# A nanobody against a bacterial ABM domain-containing protein

The target, a bacterial ABM domain-containing protein: MMGLDEIRKNKEITSVINWDMTPEEAVTLYLEWGNGWTHGKSLIKSKDDVSHYFVVNTWEDPSKIFFIRRNSEEAVELATIDMPDELRNHFLESAGGIKGVWAISDEIKAWLEKELYAH

The starting nanobody: QVQLQESGGGLVQAGGSLRLSCAASRSSGYLFLVNWYRQPPGMQRELVATIIGDDRTKYADSVKGRFTISRDRARNTVYLQMNSLKPEDTGVYYCNAYTMYNGGISMDDYWGQGTQVTVSS

Backbone model:
């Protein structure tokens, strides 16, 4: 499992991150592989594109950002990233106490871009 | 709290059609991943059809070409159109759903109460 620092140092990975997924796209891609919630089954496969993207999980305490690589064969959680407390708490207000997976907010996107690209 | 309301079951002759509905209030989120299951008499519940957020679908082999799952986003409702019904389609049909709320999806799924479909020969 790589961390935020390892992602930042890997220019090949940072150049291919998809920052423009809609919430529906991000969640659909995460669920296609039966990540426990669909009773351990992959129900519907997508096309053979490779995607790297972020989601927020709220079933853990504290909530974390997951960095996902997904292709036609698998979805892999490459990294788990801790957020600053203030950012995490602001996000959790919008999630309404629901345990699940979310697309990243604009605020989280801005923070990640700063951490990954601003050196 | 999300509650699923199923309707559309009943008694029908072989070769006939029925349309099942599964609806939820939008205050609890959008129906995002919806499965229809059925439980034939004396048998285990089996998956019949699935629709996911981008409207991609999957069907059990036994119903392909006869059943169609679809979504009405404005009504927060999913349908199962069942055509060319056979006696072996008899059973209690259940919808199962995961809802999307504010850009995320809950780990908790929801089940309807079931609706009886009986196909006579």

The target site includes a helical face (P23, E24, V27, T28, L31, E32), loops bearing W37, T38, L43 and I44, and a stretch from I98 to A103 containing a short strand. Numbering runs sequentially along each chain, without an antibody scheme.

All structures and binding outcomes here are computed, not measured. Each variant is built on and compared with the reference, the best design so far, which is initially the starting nanobody.

## The three binding loops

What happens with F32S and L33F in CDR1?

Prediction: The variant is expected to be a weaker binder. Binder F32 lies against target E24, V27, T28 and L31, whereas serine only grazes E24 and T28. Position 33 trades target T38 for L31, E32 and N35, and binder R56 loses its salt bridge to target E32. Either substitution could be responsible.

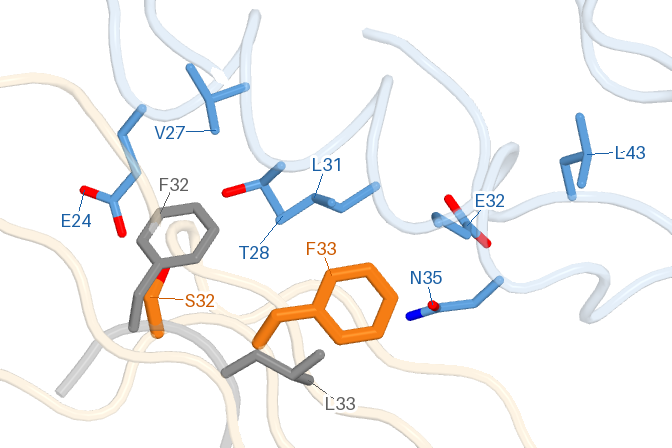
F32S and L33F near target E24, T28, L31 and E32, with old side chains gray, new ones orange and target residues blue. Dashes in these pictures mark polar contacts in a single prediction; the text follows the consensus of the predictions, so the two can differ.

How about I52L in CDR2 with S106P in CDR3?

Prediction: The pair is predicted to be damaging. Binder I52 rests on target T28 and I44, while S106 makes only glancing contact. The variant has no reliable pose, so altered branching and a proline-constrained backbone are only possible explanations.

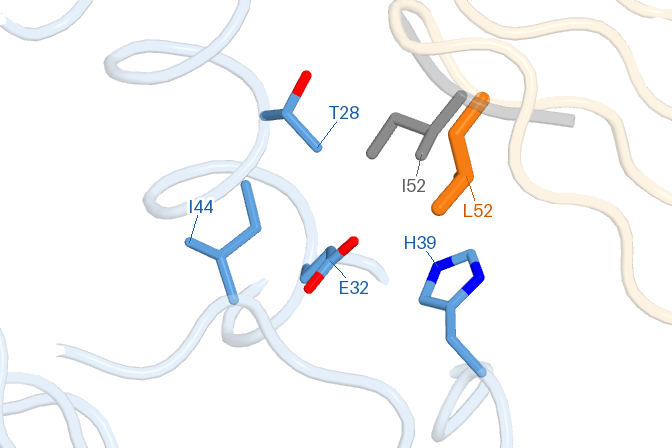
I52L near target T28, E32 and I44.

What do Y101R and G104A do to CDR3?

Prediction: A much weaker binder is expected. Binder Y101 meets target I98 and hydrogen-bonds through its backbone to W102, while G104 skims the target strand. The variant cannot be placed confidently; losing either the ring or glycine's flexibility could matter.

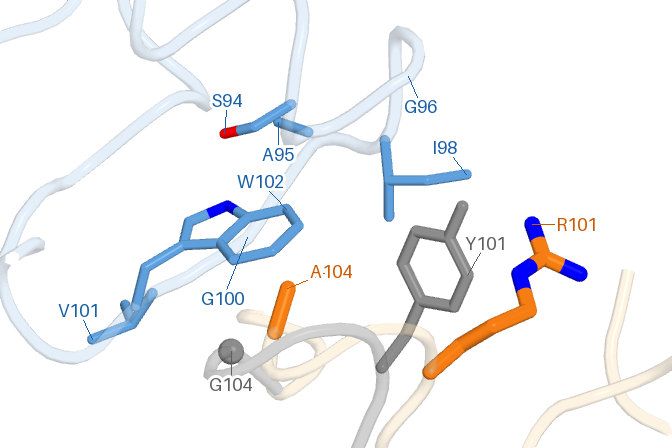
Y101R and G104A near target I98, V101 and W102.

What if F32S comes with G103T in CDR3?

Prediction: This combination is predicted to be tolerated, with about the same outcome, and the reference stays. Binder S32 hydrogen-bonds to target E24. T103 keeps glycine's backbone bond to target A103 and adds packing against P23. Binder R56 loses its salt bridge and N102 its bond to target S94, so gains and losses may cancel.

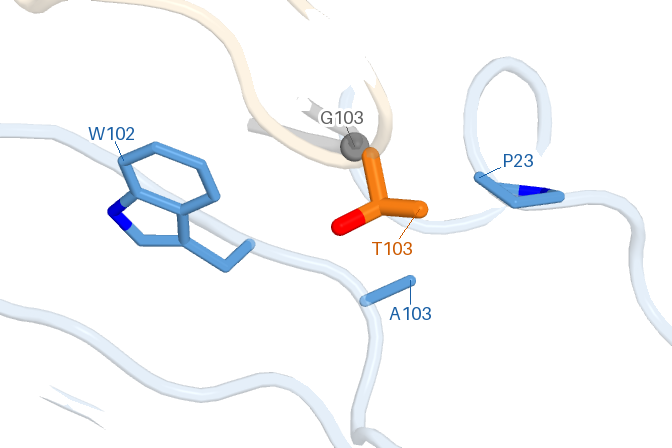
G103T near target P23, W102 and A103.

What follows from L33D in CDR1 and R56K in CDR2?

Prediction: These are predicted to be severely damaging. Binder L33 touches target T38; R56 pairs with target E32, leans on I44 and bonds to the K45 backbone. No dependable pose emerges. Aspartate may be costly to bury, and lysine keeps arginine's charge without its broad hydrogen-bonding group.

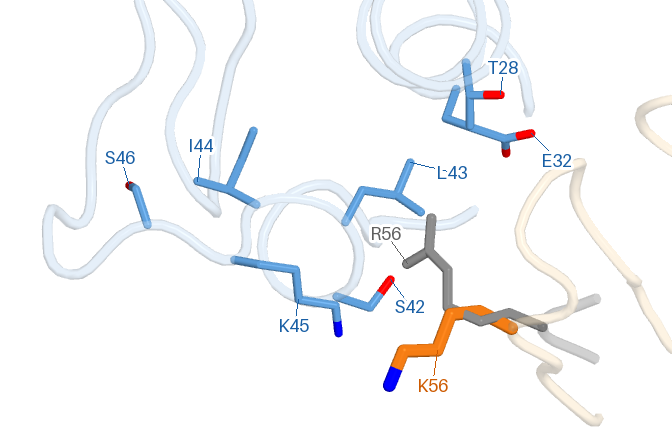
R56K near target E32, I44 and K45.

And D54E in CDR2 with Y98H in CDR3?

Prediction: The pair is predicted to be advantageous, and this variant becomes the reference. Binder D54 grazes target T28 and Y98 lies against W37, but neither replacement holds a steady contact here. Binder I52 gains target L31, while R56 loses its bond to target K45. These contacts do not clearly explain the gain.

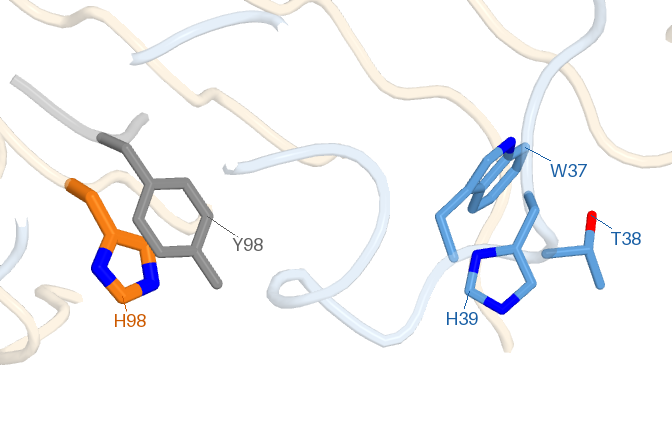
Y98H near target W37, T38 and H39.

## CDR3 and the target strand

How does Y101R fare alongside G103Y?

Prediction: The variant is expected to be a far weaker binder. In the reference, binder Y101 contacts target I98 and W102, and G103 bonds to the target A103 backbone. The new arrangement is uncertain. Y101R is shared with an earlier large setback, which casts suspicion on it without isolating it.

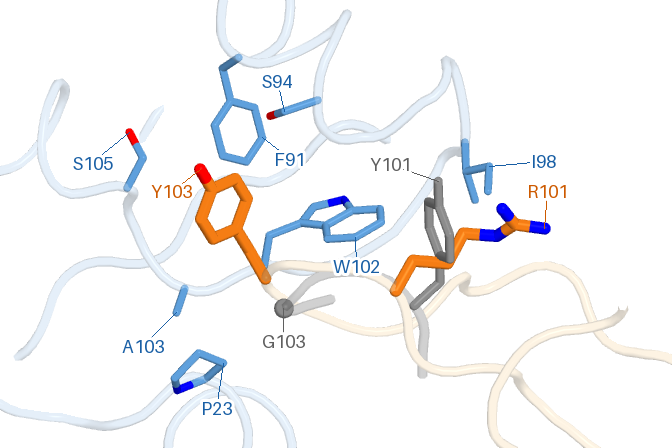
G103Y and Y101R near target P23, I98, W102 and A103.

What about I105L with S106T?

Prediction: Though chemically conservative, the pair is predicted to be highly damaging. Binder L105 keeps isoleucine's packing with target V27 and L31 and its backbone bond to V101, and adds W37. T106 settles against target I98, which serine only brushes. The contacts leave the loss unexplained: touching more does not guarantee a better design.

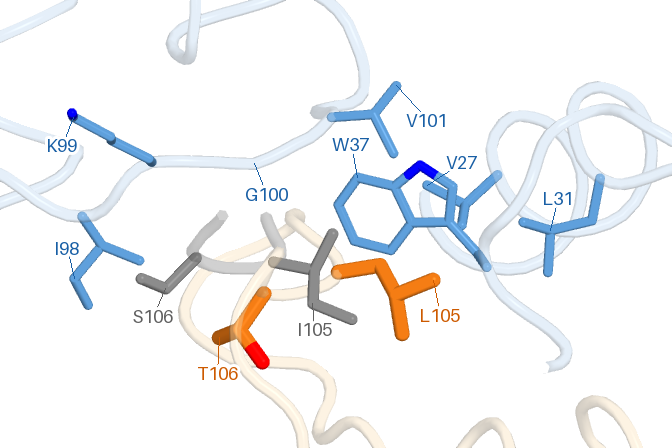
I105L and S106T near target V27, L31, W37 and I98.

## CDR2 and CDR3 across the site

What comes of T50S and G53P, both in CDR2?

Prediction: We expect a much weaker binder. Binder T50 has no stable contact in the reference, while S50 reaches target W37. Like glycine, P53 hardly touches the target helix, but neighbouring I52 loses target L31. Proline may distort the loop, though its effect is not isolated.

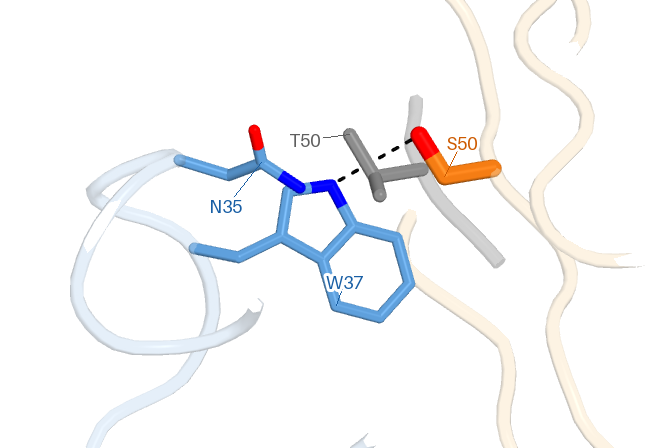
T50S near target N35 and W37.

Suppose we combine K58I in CDR2 with G103V in CDR3?

Prediction: The combination is predicted to be very damaging. Binder K58 lacks a steady partner in this reference, and G103 bonds to target A103. No trustworthy pose shows what changes. Since similarly shaped threonine is accommodated at 103 in another variant, bulk alone is an unconvincing explanation.

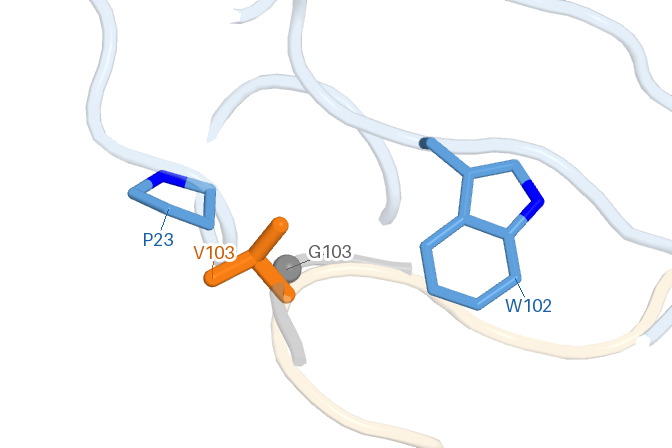
G103V near target P23 and W102.

Where do Y101A and G104D in CDR3 lead?

Prediction: They are expected to give a far weaker binder. Alanine removes the ring that meets target I98 and W102, and aspartate puts charge where glycine skims target V27, V101 and W102. Both plausibly suit this nonpolar surface poorly, although the variant's placement is unresolved.

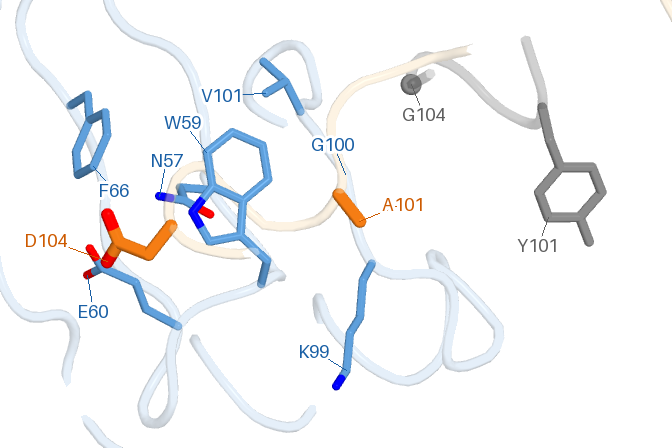
Y101A and G104D laid onto the earlier design's pose, near target W59, K99, G100 and V101.

What is the effect of T57I in CDR2 with M100Y in CDR3?

Prediction: A stronger binder is expected, and both substitutions enter the reference. Binder M100 lies against target P23, E24 and V27; tyrosine retains E24 and V27 and adds a hydrogen bond to the E24 backbone. I57 brushes target I44, where threonine has no lasting contact. Tyrosine's mix of ring and hydroxyl may suit this helix, but the credit belongs to the pair.

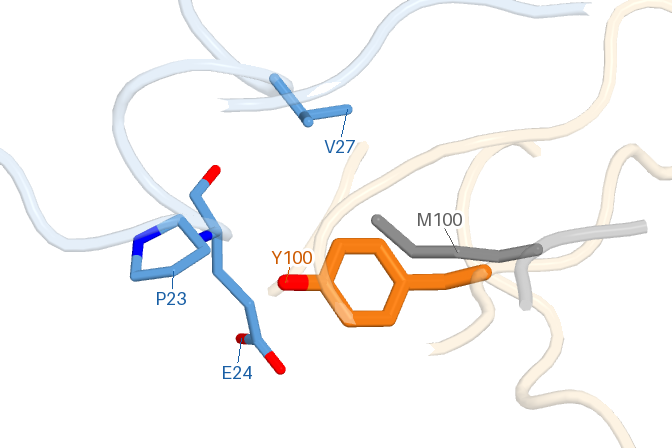
M100Y near target P23, E24 and V27.

How does CDR3 respond to Y101D and S106N?

Prediction: These substitutions are predicted to be strongly damaging. Binder position 101 gives up target I98 and merely grazes W102, while 106 goes from light contact to packing against I98. Binder H98 and I105, both touching target W37 in this reference, lose it, and Y100 loses its hydrogen bond. The disturbance appears to spread along the loop.

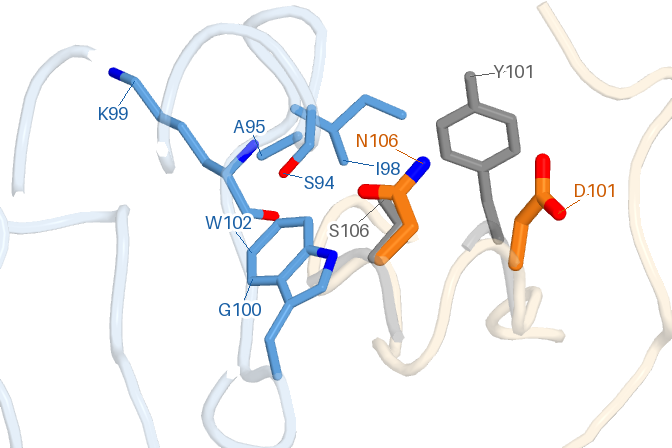
S106N and Y101D near target I98, K99 and W102.

What if CDR3 takes Y100G and G104S?

Prediction: This variant is expected to be a much weaker binder. Glycine at 100 removes the side chain that engages target E24 and V27, while serine adds one beside the target strand. Lost packing or crowding could contribute, but there is no reliable pose to check.

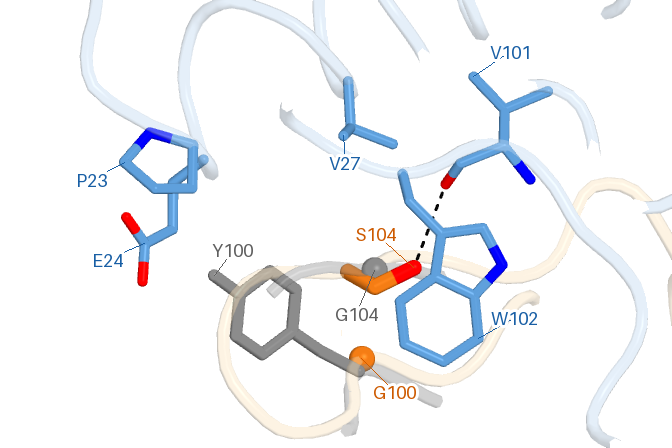
G104S and Y100G near target E24, V27, V101 and W102.

And I52K in CDR2 with G104H in CDR3?

Prediction: Together they are predicted to be severely damaging. Binder I52 nestles among target T28, L31 and I44, a probably awkward setting for a charge. Histidine may not fit where G104 skirts target V101 and W102. The variant's binding geometry remains uncertain.

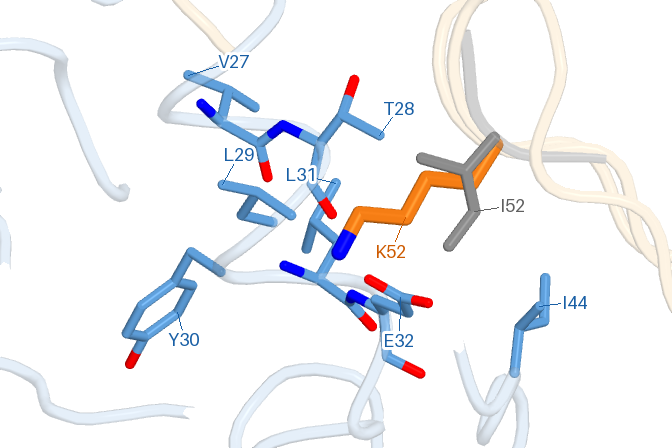
I52K laid onto the earlier design's pose, near target T28, L31 and I44.

What do G53D in CDR2 and N102S in CDR3 bring?

Prediction: A far weaker binder is expected. Binder G53 lightly touches target T28, and N102 hydrogen-bonds to the target S94 backbone. Aspartate might be repelled by the acidic helix, and serine might be too short for that bond, though the variant cannot be positioned with confidence.

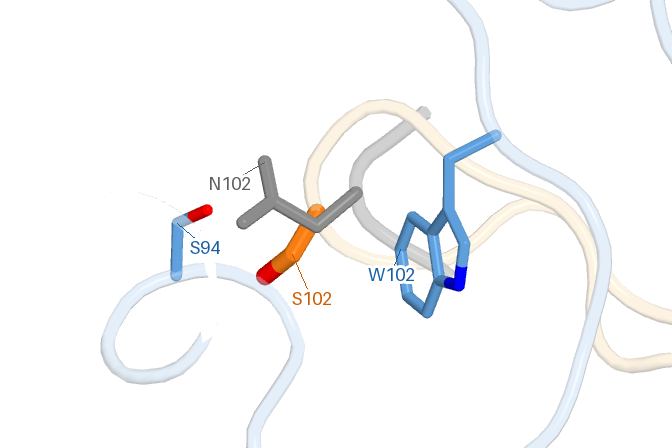
N102S near target S94 and W102.

## The whole interface

The best design overall carries D54E, T57I, Y98H and M100Y: QVQLQESGGGLVQAGGSLRLSCAASRSSGYLFLVNWYRQPPGMQRELVATIIGEDRIKYADSVKGRFTISRDRARNTVYLQMNSLKPEDTGVYYCNAHTYYNGGISMDDYWGQGTQVTVSS

It is expected to be a much stronger binder than the start, and its modelled interface is moderately confident.

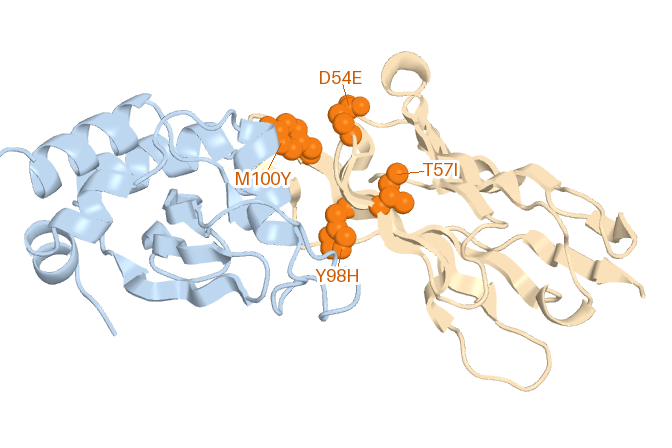
The final complex, with the target pale blue, the binder pale orange and side chains that differ from the start as orange spheres.

What does this target want? Against its helix, the predictions favor hydrophobic side chains at binder positions 33, 52 and 105, and a tyrosine at 100 that both packs and hydrogen-bonds. Binder F32 also covers the helix, though serine is tolerated there alongside G103T. Positive side chains complement the target's acids: in the final model, binder R56 pairs with target E32 and D48, and framework R73 with target E24. Binder E54 sits near that same E24, so its charge is not an evident asset.

Along the target strand, the predictions favor backbone hydrogen bonds from binder G103, I105 and M107 to target A103, V101 and K99. Around these, binder Y101 supplies a ring for target I98, N102 an amide for target S94, and H98, I105 and M107 packing for target W37.

The predictions disfavor every variant that replaces binder G53, Y101, G104 or S106, or puts charge at 33 or 52. Even the conservative I52L, R56K and I105L appear only in variants expected to bind more weakly. Because all substitutions come in pairs, these are cautions about positions rather than verdicts on single residues.